Biochemist: The target is the alkyl hydroperoxide reductase/thiol specific antioxidant/Mal allergen protein from Rhodothermus.

Target sequence: MRHWINWTAPVLLTGSLLLIGCRPKAPEQATASEQVPLSGVDEIKPPRPAPDFEAPGLDGAPFRLSAHRGSVILLNFWATWCLPCRTEIPDLIALQRELGDRGLLVVGVSTDEEGAEVVAPFVKNFKINYPVVLDDGSVSEAYGGVWALPTTVVIDRAGRIRYEIIGIFPTKEMRPRLEALLDESAS

Starting minibinder: RFNFTREQRREFRRKWSEAYYLYIVLREGSEDKLRELYEFVERNFTPSERRAFYDLFRRILRGAQ

Computed backbone of the complex, before any changes:
């Protein structure tokens, strides 16, 4: 598939709304075997300070973002019921395992309204190896509402937002970018 | 940035994640679930919020190339 934008020609969906001349339609299936990114990676330029927050972890200890200045942080907004979120968890576990000693910290921000009752057994079952904190809505609001799951905010060692990824985290595409961030101020 | 009530945000997150999974991830897309998502957007978003949503969705699809 070369280009969704060539779908500007009306299909079934464009006949409904004037504002949707570029509305996406179902992807063409003719070349199904290619590996394509399934997310919107947005590089934030200029970098912005990441909003600080404090939220409870699953072990009862509070997590404060600013206490982890010096790490490259993947702030991953998710929920236990979110299927695409579940799909990326193994890759996030692998990133934490492989890059943690270099200063990478994955932080799972659960948006589950039921809180720890639902999240704690899920984390145990999936063997999640990174901190998971509970968002009562305030962390989401600090980050612009976070209306799509999963969403991952990439924060550099100085506490600045460098990337926002809406959709499944594209590990292969992002790995060299994460390594570049880990090399900043790493001296 | 979207100006949601808590209930609207919860509903949108569920519709988004379901449509995204079926349509973008599995490529088995039910037009019904995509239509439900677009109907929510048309019902609940301001014109500027709709444009922001469609621009984002287009970026995600462009990244699939």
């Amino acid at each position: 598939m070369r280009h969704w934008i060539n779908w500007t020609a009306p299909v079934l969906l464009t006949g409904s709304l004037l504002l949707i001349g570029c509305r996406p339609k179902a992807p063409e299936q003719a070349t199904a075997s290619e590996q394509v990114p399934l997310s919107g990676v947005d590089e934030i330029k200029p970098p912005r300070p990441a909003p600080d927050f404090e939220a409870p972890g699953l072990d009862g200890a509070p997590f404060r973002l600013s206490a982890h200045r010096g790490s490259v942080i993947l702030l991953n907004f998710w929920a236990t019921w979110c299927l695409p979120c579940r799909t990326e968890i193994p890759d996030l576990i692998a990133l934490q395992r492989e890059l943690g000693d270099r200063g990478l910290l994955v932080v799972g921000v659960s948006t589950d309204e039921e809180g720890a009752e639902v999240v704690a057994p899920f984390v145990k079952n999936f063997k999640i190896n990174y901190p998971v904190v509970l968002d009562d809505g305030s962390v989401s609001e600090a980050y612009g509402g976070v209306w799509a799951l999963p969403t991952t905010v990439v924060i550099d060692r100085a506490g600045r937002i460098r990337y926002e990824i809406i959709g499944i985290f594209p590990t292969k595409e992002m790995r060299p970018r994460l390594e570049a961030l880990l090399d900043e101020s790493a001296s | 940035r979207f100006n949601f009530t808590r209930e609207q945000r919860r509903e949108f997150r569920r519709k988004w994640s379901e449509a995204y999974y079926l349509y973008i991830v599995l490529r088995e897309g039910s037009e019904d679930k995509l239509r439900e998502l677009y109907e929510f957007v048309e019902r609940n978003f301001t014109p500027s919020e709709r444009r922001a949503f469609y621009d984002l969705f287009r970026r995600i699809l462009r990244g699939a190339q």

All structures and binding effects here are computed, and would need confirming by experiment.

Does R51E compromise binding relative to the starting design?

Structural biologist: No, predicted binding is about the same. Arg51, on the binder's third helix, has no lasting contact with the target, and neither does glutamate, which may be why reversing the charge matters so little. The starting sequence remains the working design.

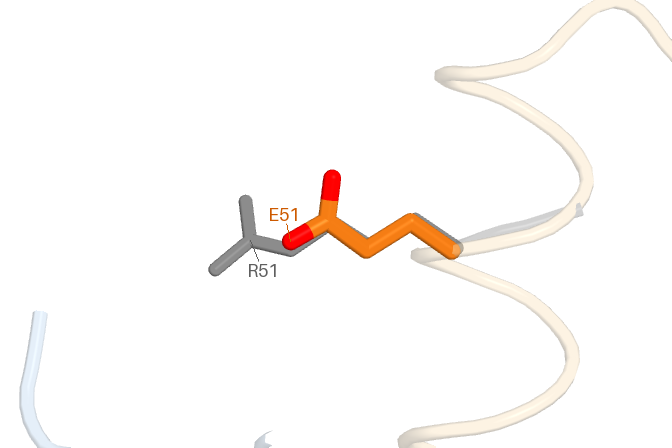
R51E is shown with the old side chain gray and the new one orange; target residues, otherwise blue, are too distant to appear. In every panel, a dashed line is a polar contact in that particular model; the text follows the consensus of the predictions, so the two can differ.

Biochemist: What does F57M do to complex formation?

Structural biologist: It is predicted to leave it essentially unaffected. Phe57 in the third helix rests against the target's Pro24. Methionine gives up that contact and the binder shifts, so this pairing of rings seems dispensable. The mutation isn't kept.

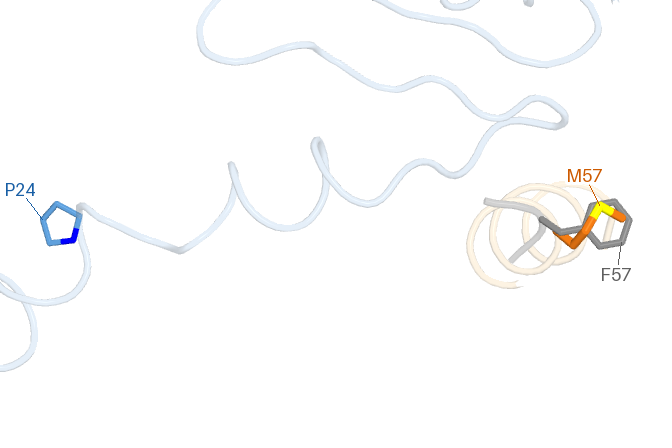
F57M is shown beside target Pro24.

Biochemist: True or false: R10H makes a weaker binder.

Structural biologist: False; its predicted binding barely shifts. Arg10 in the first helix forms a salt bridge with target Glu113. Histidine still lies against that glutamate and hydrogen-bonds to it, perhaps an adequate substitute. As the pose adjusts, binder Arg9 settles against target Gly145 and binder Trp16 leaves target Ile166. Arg10 stays.

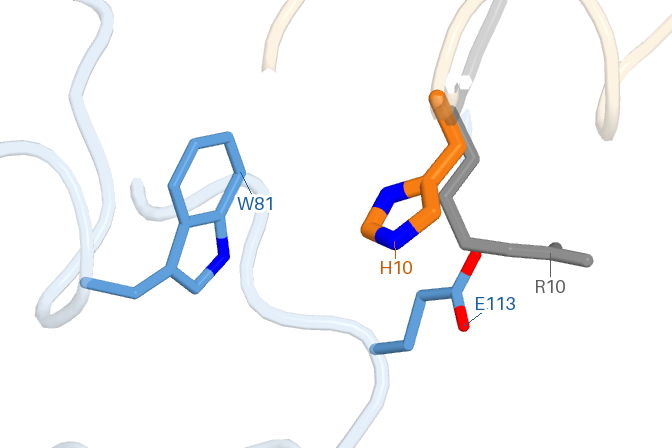
R10H is shown with target Trp81 and Glu113.

Biochemist: Is F53D bad news for binding?

Structural biologist: Yes, predicted binding suffers badly. Phe53 in the third helix is among the hydrophobic binder residues gathered around target Trp147. With aspartate, the binder has no reliable placement. A short, charged side chain probably cannot cover the indole ring and is costly to remove from water.

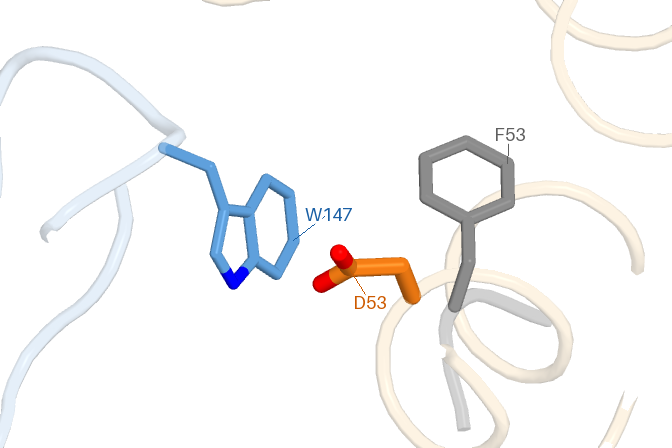
F53D is overlaid on the earlier pose beside target Trp147.

Biochemist: Weaker or stronger with Y20W?

Structural biologist: Much weaker, by prediction. Tyr20 in the first helix fits against target Pro84, Gly167 and Ile168, and hydrogen-bonds to the backbone of target Leu38 and Ile168. The mutant yields no trustworthy pose. Tryptophan is bulkier and lacks the hydroxyl, so it may spoil both the fit and the bonding.

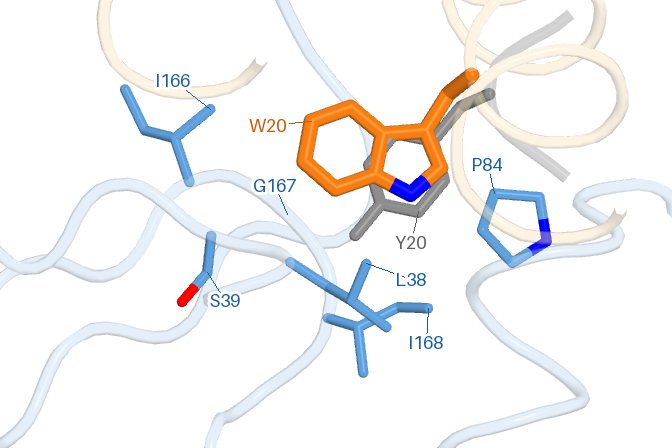
Y20W is shown among target Leu38, Pro84, Gly167 and Ile168.

Biochemist: Do W16F and R27P together compromise binding?

Structural biologist: No, they are a predicted improvement, and this mutant becomes the working design. In the first helix, Phe16 retains tryptophan's packing against target Trp147 and Ala148, but loses target Ile166 and a hydrogen bond to the backbone of target Leu149. In the following loop, binder Arg27 touches target Pro27 and hydrogen-bonds with target Glu28 and Gln29, whereas the new proline has no persistent partner here.

The binder also moves, bringing its Tyr21 against target Thr87 and its Leu56 away from target Ile166. These changes, mostly losses, don't explain the gain. Proline might stiffen the loop, but neither mutation can be credited alone.

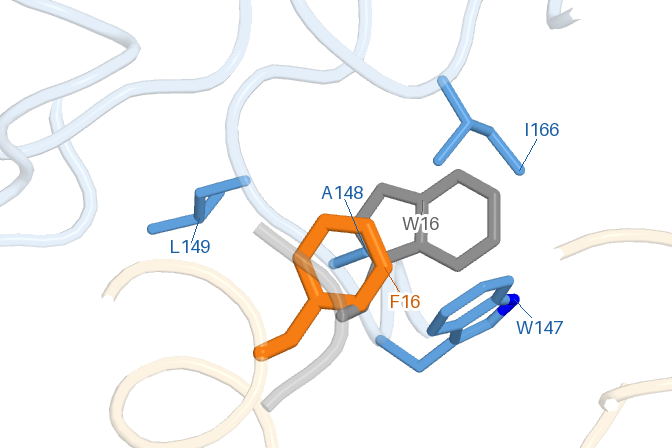
W16F is shown with target Trp147, Ala148, Leu149 and Ile166.

Biochemist: What is the prediction for complex formation with Y23W?

Structural biologist: It is expected to be about unchanged. Tyr23 in the first helix only grazes target Ala26, and tryptophan, in a shifted pose, only brushes target Pro24 and Lys25. The larger ring apparently finds little extra surface to bury. Tyr23 stays.

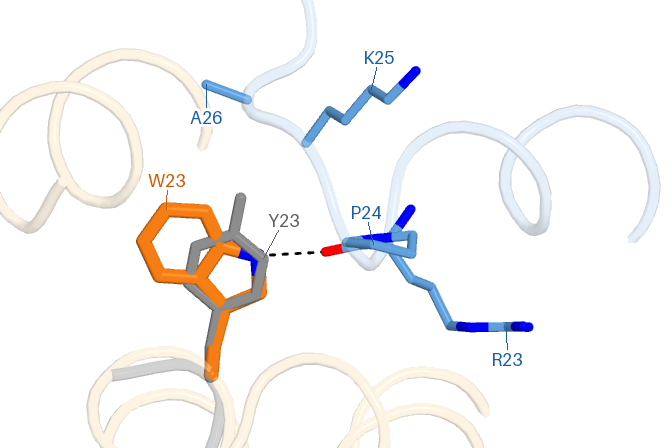
Y23W is shown near target Pro24, Lys25 and Ala26.

Biochemist: True or false: R9H weakens the binder.

Structural biologist: True, it is predicted to be weaker. Arg9 in the first helix makes a salt bridge with target Glu141 and a hydrogen bond to the backbone of target Gly145. Histidine keeps that hydrogen bond and, as the binder shifts, leans on target Gly145 and Trp147. The salt bridge is gone, though, and this particular packing may not make up for it.

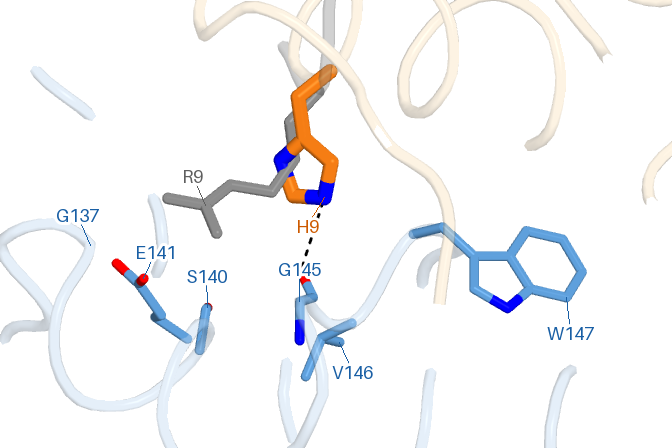
R9H is shown with target Glu141, Gly145 and Trp147.

Biochemist: Is R9L with F12G bad news?

Structural biologist: No, the predicted effect is neutral. Leu9 trades arginine's polar bonds for packing against target Gly145 and Trp147. Further along the helix, Phe12 lies against that same tryptophan, which glycine scarcely reaches. The binder resettles: its Arg13 gains packing and a backbone hydrogen bond with target Trp147, its Leu56 loses that residue, and its Phe16 meets target Leu149.

So the salt bridge from Arg9 is not indispensable. The new contacts may offset the losses, though the mutations' effects can't be separated. Neither is kept.

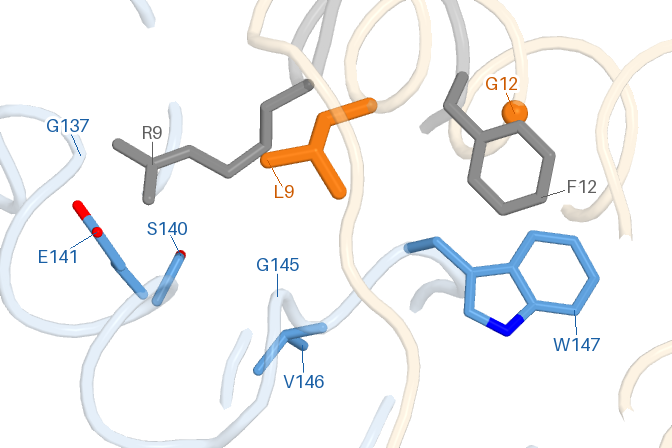
R9L and F12G are shown with target Glu141, Gly145 and Trp147.

Biochemist: Weaker or stronger with R59L and Q65Y?

Structural biologist: Far weaker in the predictions. Position 59 in the binder's third helix only skims target Ser39, as arginine or leucine, and terminal position 65 has no stable contact either way. The altered pose even adds packing of binder Tyr20 on target Leu38 and binder Leu56 on target Ile166. The contacts don't account for this loss.

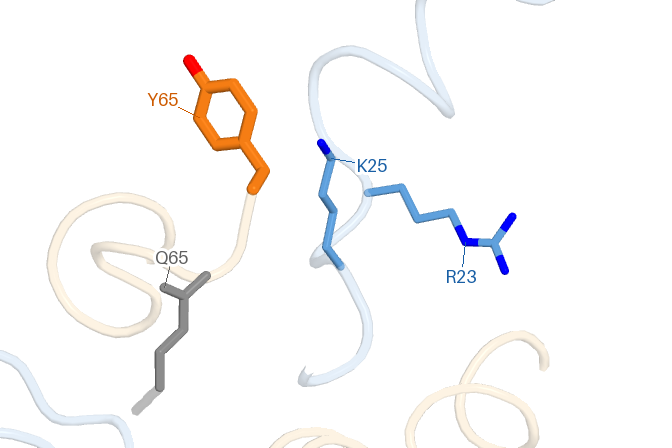
Q65Y is shown with target Arg23 and Lys25.

Biochemist: Does I60Y with L61M compromise binding relative to the working design?

Structural biologist: Yes, modelled binding falls sharply. Ile60 in the third helix sits against target Ile166. Tyrosine keeps that contact and reaches target Ser39 and Gly40 as the pose changes, while binder position 61 has no regular partner before or after. The bulky ring may push the binder out of a better arrangement, although methionine could contribute. Touching more of the target need not help.

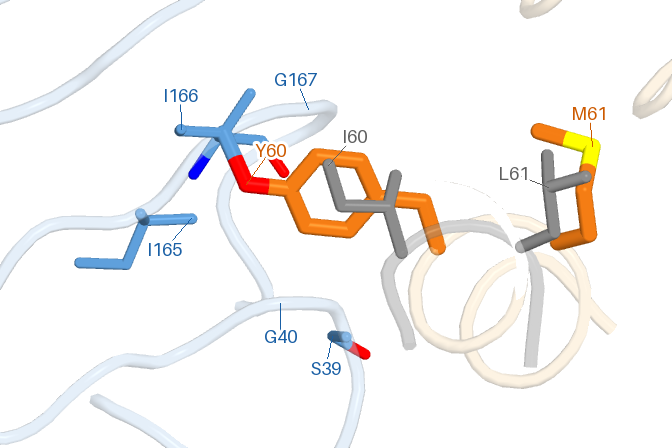
I60Y and L61M are shown with target Ser39, Gly40 and Ile166.

Biochemist: How does complex formation fare with Y20F and R59K?

Structural biologist: It is predicted to be strongly disfavoured. Binder Phe20 still meets target Pro84 and Gly167, but loses tyrosine's packing against target Ile168 and the hydrogen bond to its backbone. Binder Lys59 loses arginine's faint touch on target Ser39, and a shift brings binder Tyr23 onto target Pro27.

A need for the tyrosine hydroxyl would fit both this and Y20W. However, both mutants that replace Arg59 also fare very poorly, so the blame remains uncertain.

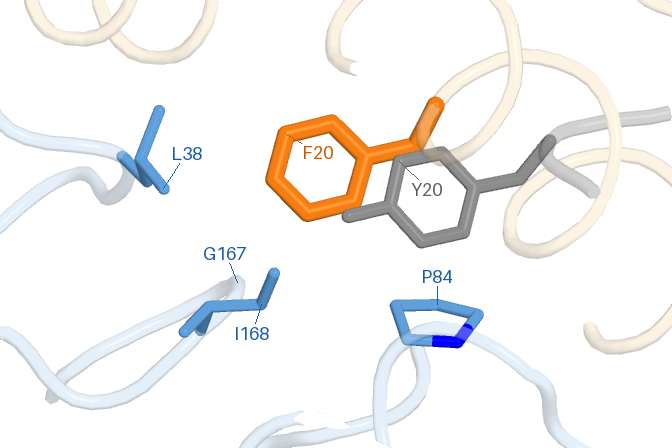
Y20F is shown with target Leu38, Pro84, Gly167 and Ile168.

Biochemist: True or false: R13L makes a weaker binder.

Structural biologist: True, predicted binding is much weaker. Arg13 in the first helix lies along target Thr111 and Leu149, hydrogen-bonding to target Ser140 and the backbone of target Gly145 and Val146. With leucine, no dependable pose emerges. Its side chain offers hydrocarbon surface but no hydrogen-bond donors, which suggests that arginine's long reach and polar tip anchor the helix.

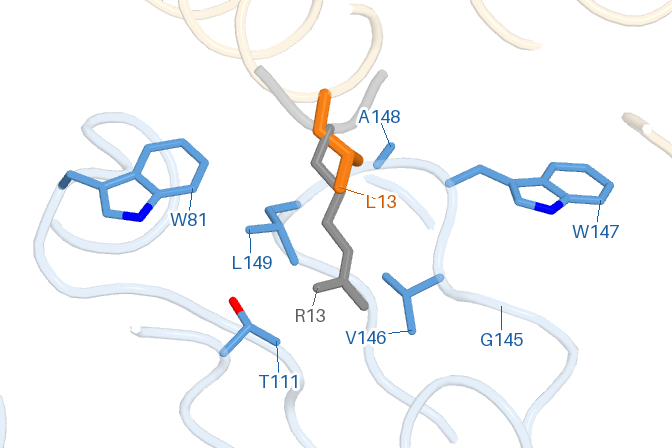
R13L is shown among target Thr111, Gly145, Val146 and Leu149.

Biochemist: Is P47E bad news for binding?

Structural biologist: No, good news: predicted binding rises, and P47E joins the working design. Neither proline nor glutamate at this position, early in the third helix, has a sustained contact with the target. The pose shifts, but the contacts offer no explanation. Glutamate often suits a helix's amino end, so an indirect effect through the fold is possible.

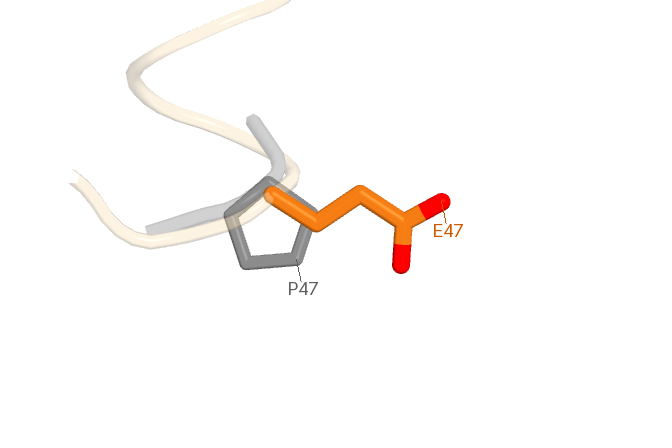
P47E is shown with no target residue near enough to draw.

Biochemist: Weaker or stronger with Y21V and E28I?

Structural biologist: Much weaker, as computed. Tyr21 in the first helix covers target Leu83 and Pro84, and the binder's loop residue Glu28 touches target Ala30. The mutant can't be placed with confidence. Valine has less reach than tyrosine and is a modest helix former, which could matter, but the loop mutation may share responsibility.

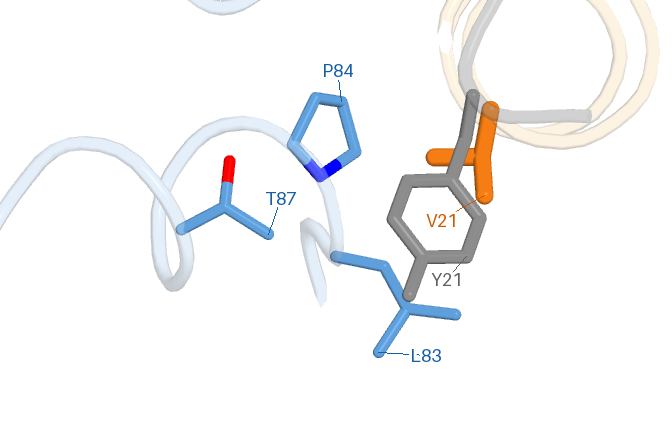
Y21V is shown with target Leu83, Pro84 and Thr87.

Biochemist: Does I60N compromise binding?

Structural biologist: Yes, severely, according to the prediction. Binder Asn60 gives up isoleucine's contact with target Ile166. In a shifted pose, it touches target Ser39 and hydrogen-bonds to the backbone of target Gly40. That bond apparently doesn't replace the hydrophobic fit. Tyrosine here also reaches toward those residues, and both results suggest a preference for a compact, nonpolar side chain.

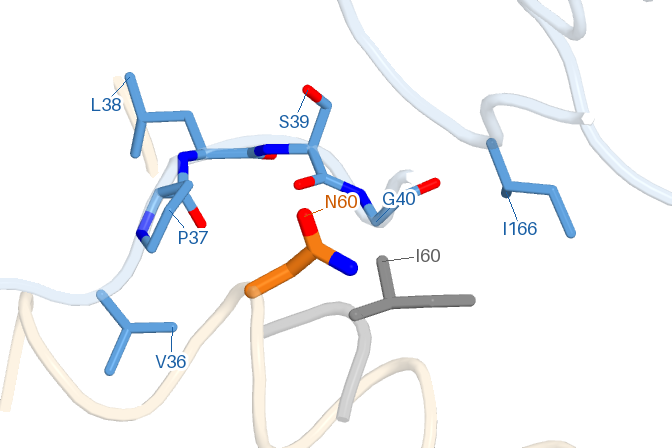
I60N is shown with target Ser39, Gly40 and Ile166.

Biochemist: What do F12L and R58N do to complex formation?

Structural biologist: It is predicted to be disfavoured, so neither is kept. Binder Leu12 still contacts target Trp147, as phenylalanine does. In the third helix, Arg58 hydrogen-bonds to the backbone of target Cys22, whereas the shorter asparagine rests on target Pro27. The binder shifts, adding contacts from its Arg13, Phe16 and Leu56 to target Trp147, Leu149 and Ile166, respectively.

Since glycine is tolerated at position 12 alongside R9L, the lost Arg58 bond is a plausible cause, but no mutant isolates it.

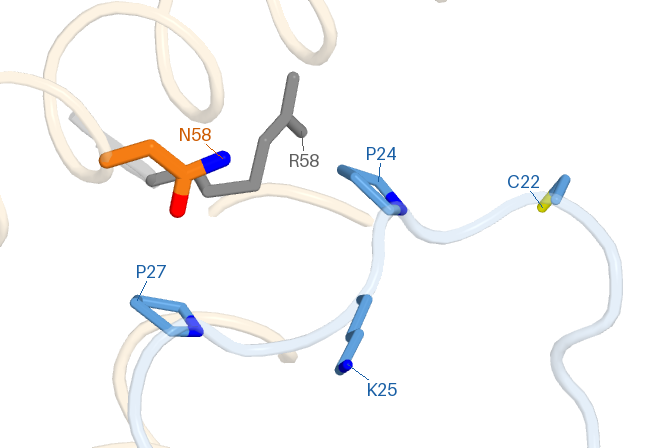
R58N is shown with target Cys22, Pro24, Lys25 and Pro27.

Biochemist: Which design comes out best overall?

Structural biologist: The one carrying W16F, R27P and P47E. It is predicted to bind far better than the start, with a confidently modelled interface.

Final sequence: RFNFTREQRREFRRKFSEAYYLYIVLPEGSEDKLRELYEFVERNFTESERRAFYDLFRRILRGAQ

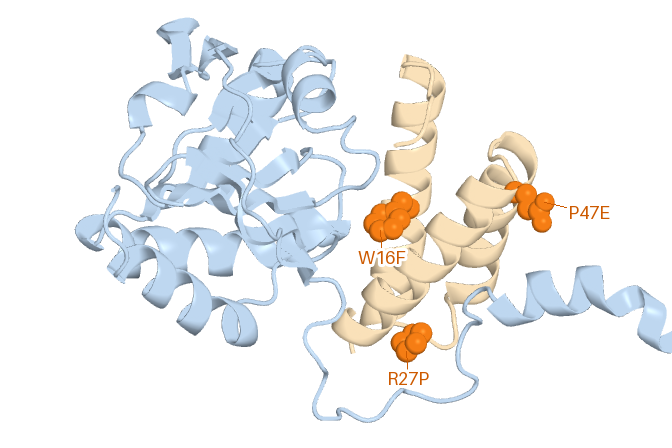
The whole final complex is shown with the target pale blue, the binder pale orange and the side chains that differ from the start as orange spheres.

Biochemist: So what does this target want from a binder?

Structural biologist: The predictions favour a hydrophobic surround for target Trp147, supplied by binder Phe2, Phe4, Phe12, Phe16, Phe53 and Leu56. Position 12 shows some latitude, but aspartate at 53 is something to avoid.

On the binder's first helix, they favour arginine at 13, bonding to target Ser140 and the nearby loop backbone, and tyrosine at 20, combining ring packing with a hydrogen bond to target Ile168. A broad side chain at 21, over target Leu83 and Pro84, probably helps. The salt bridges look more negotiable: histidine is tolerated at binder position 10, though not at 9, where leucine is neutral in combination with F12G.

On the third helix, they favour isoleucine at 60 against target Ile166, and glutamate over proline at 47. Keeping binder Arg58 and Arg59 is prudent, though that evidence comes from paired mutations, as does the support for binder Phe16 and Pro27. Above all, the predictions argue against removing the hydrogen-bonding groups at binder positions 13 and 20, or putting polar side chains into the hydrophobic contacts at 53 and 60.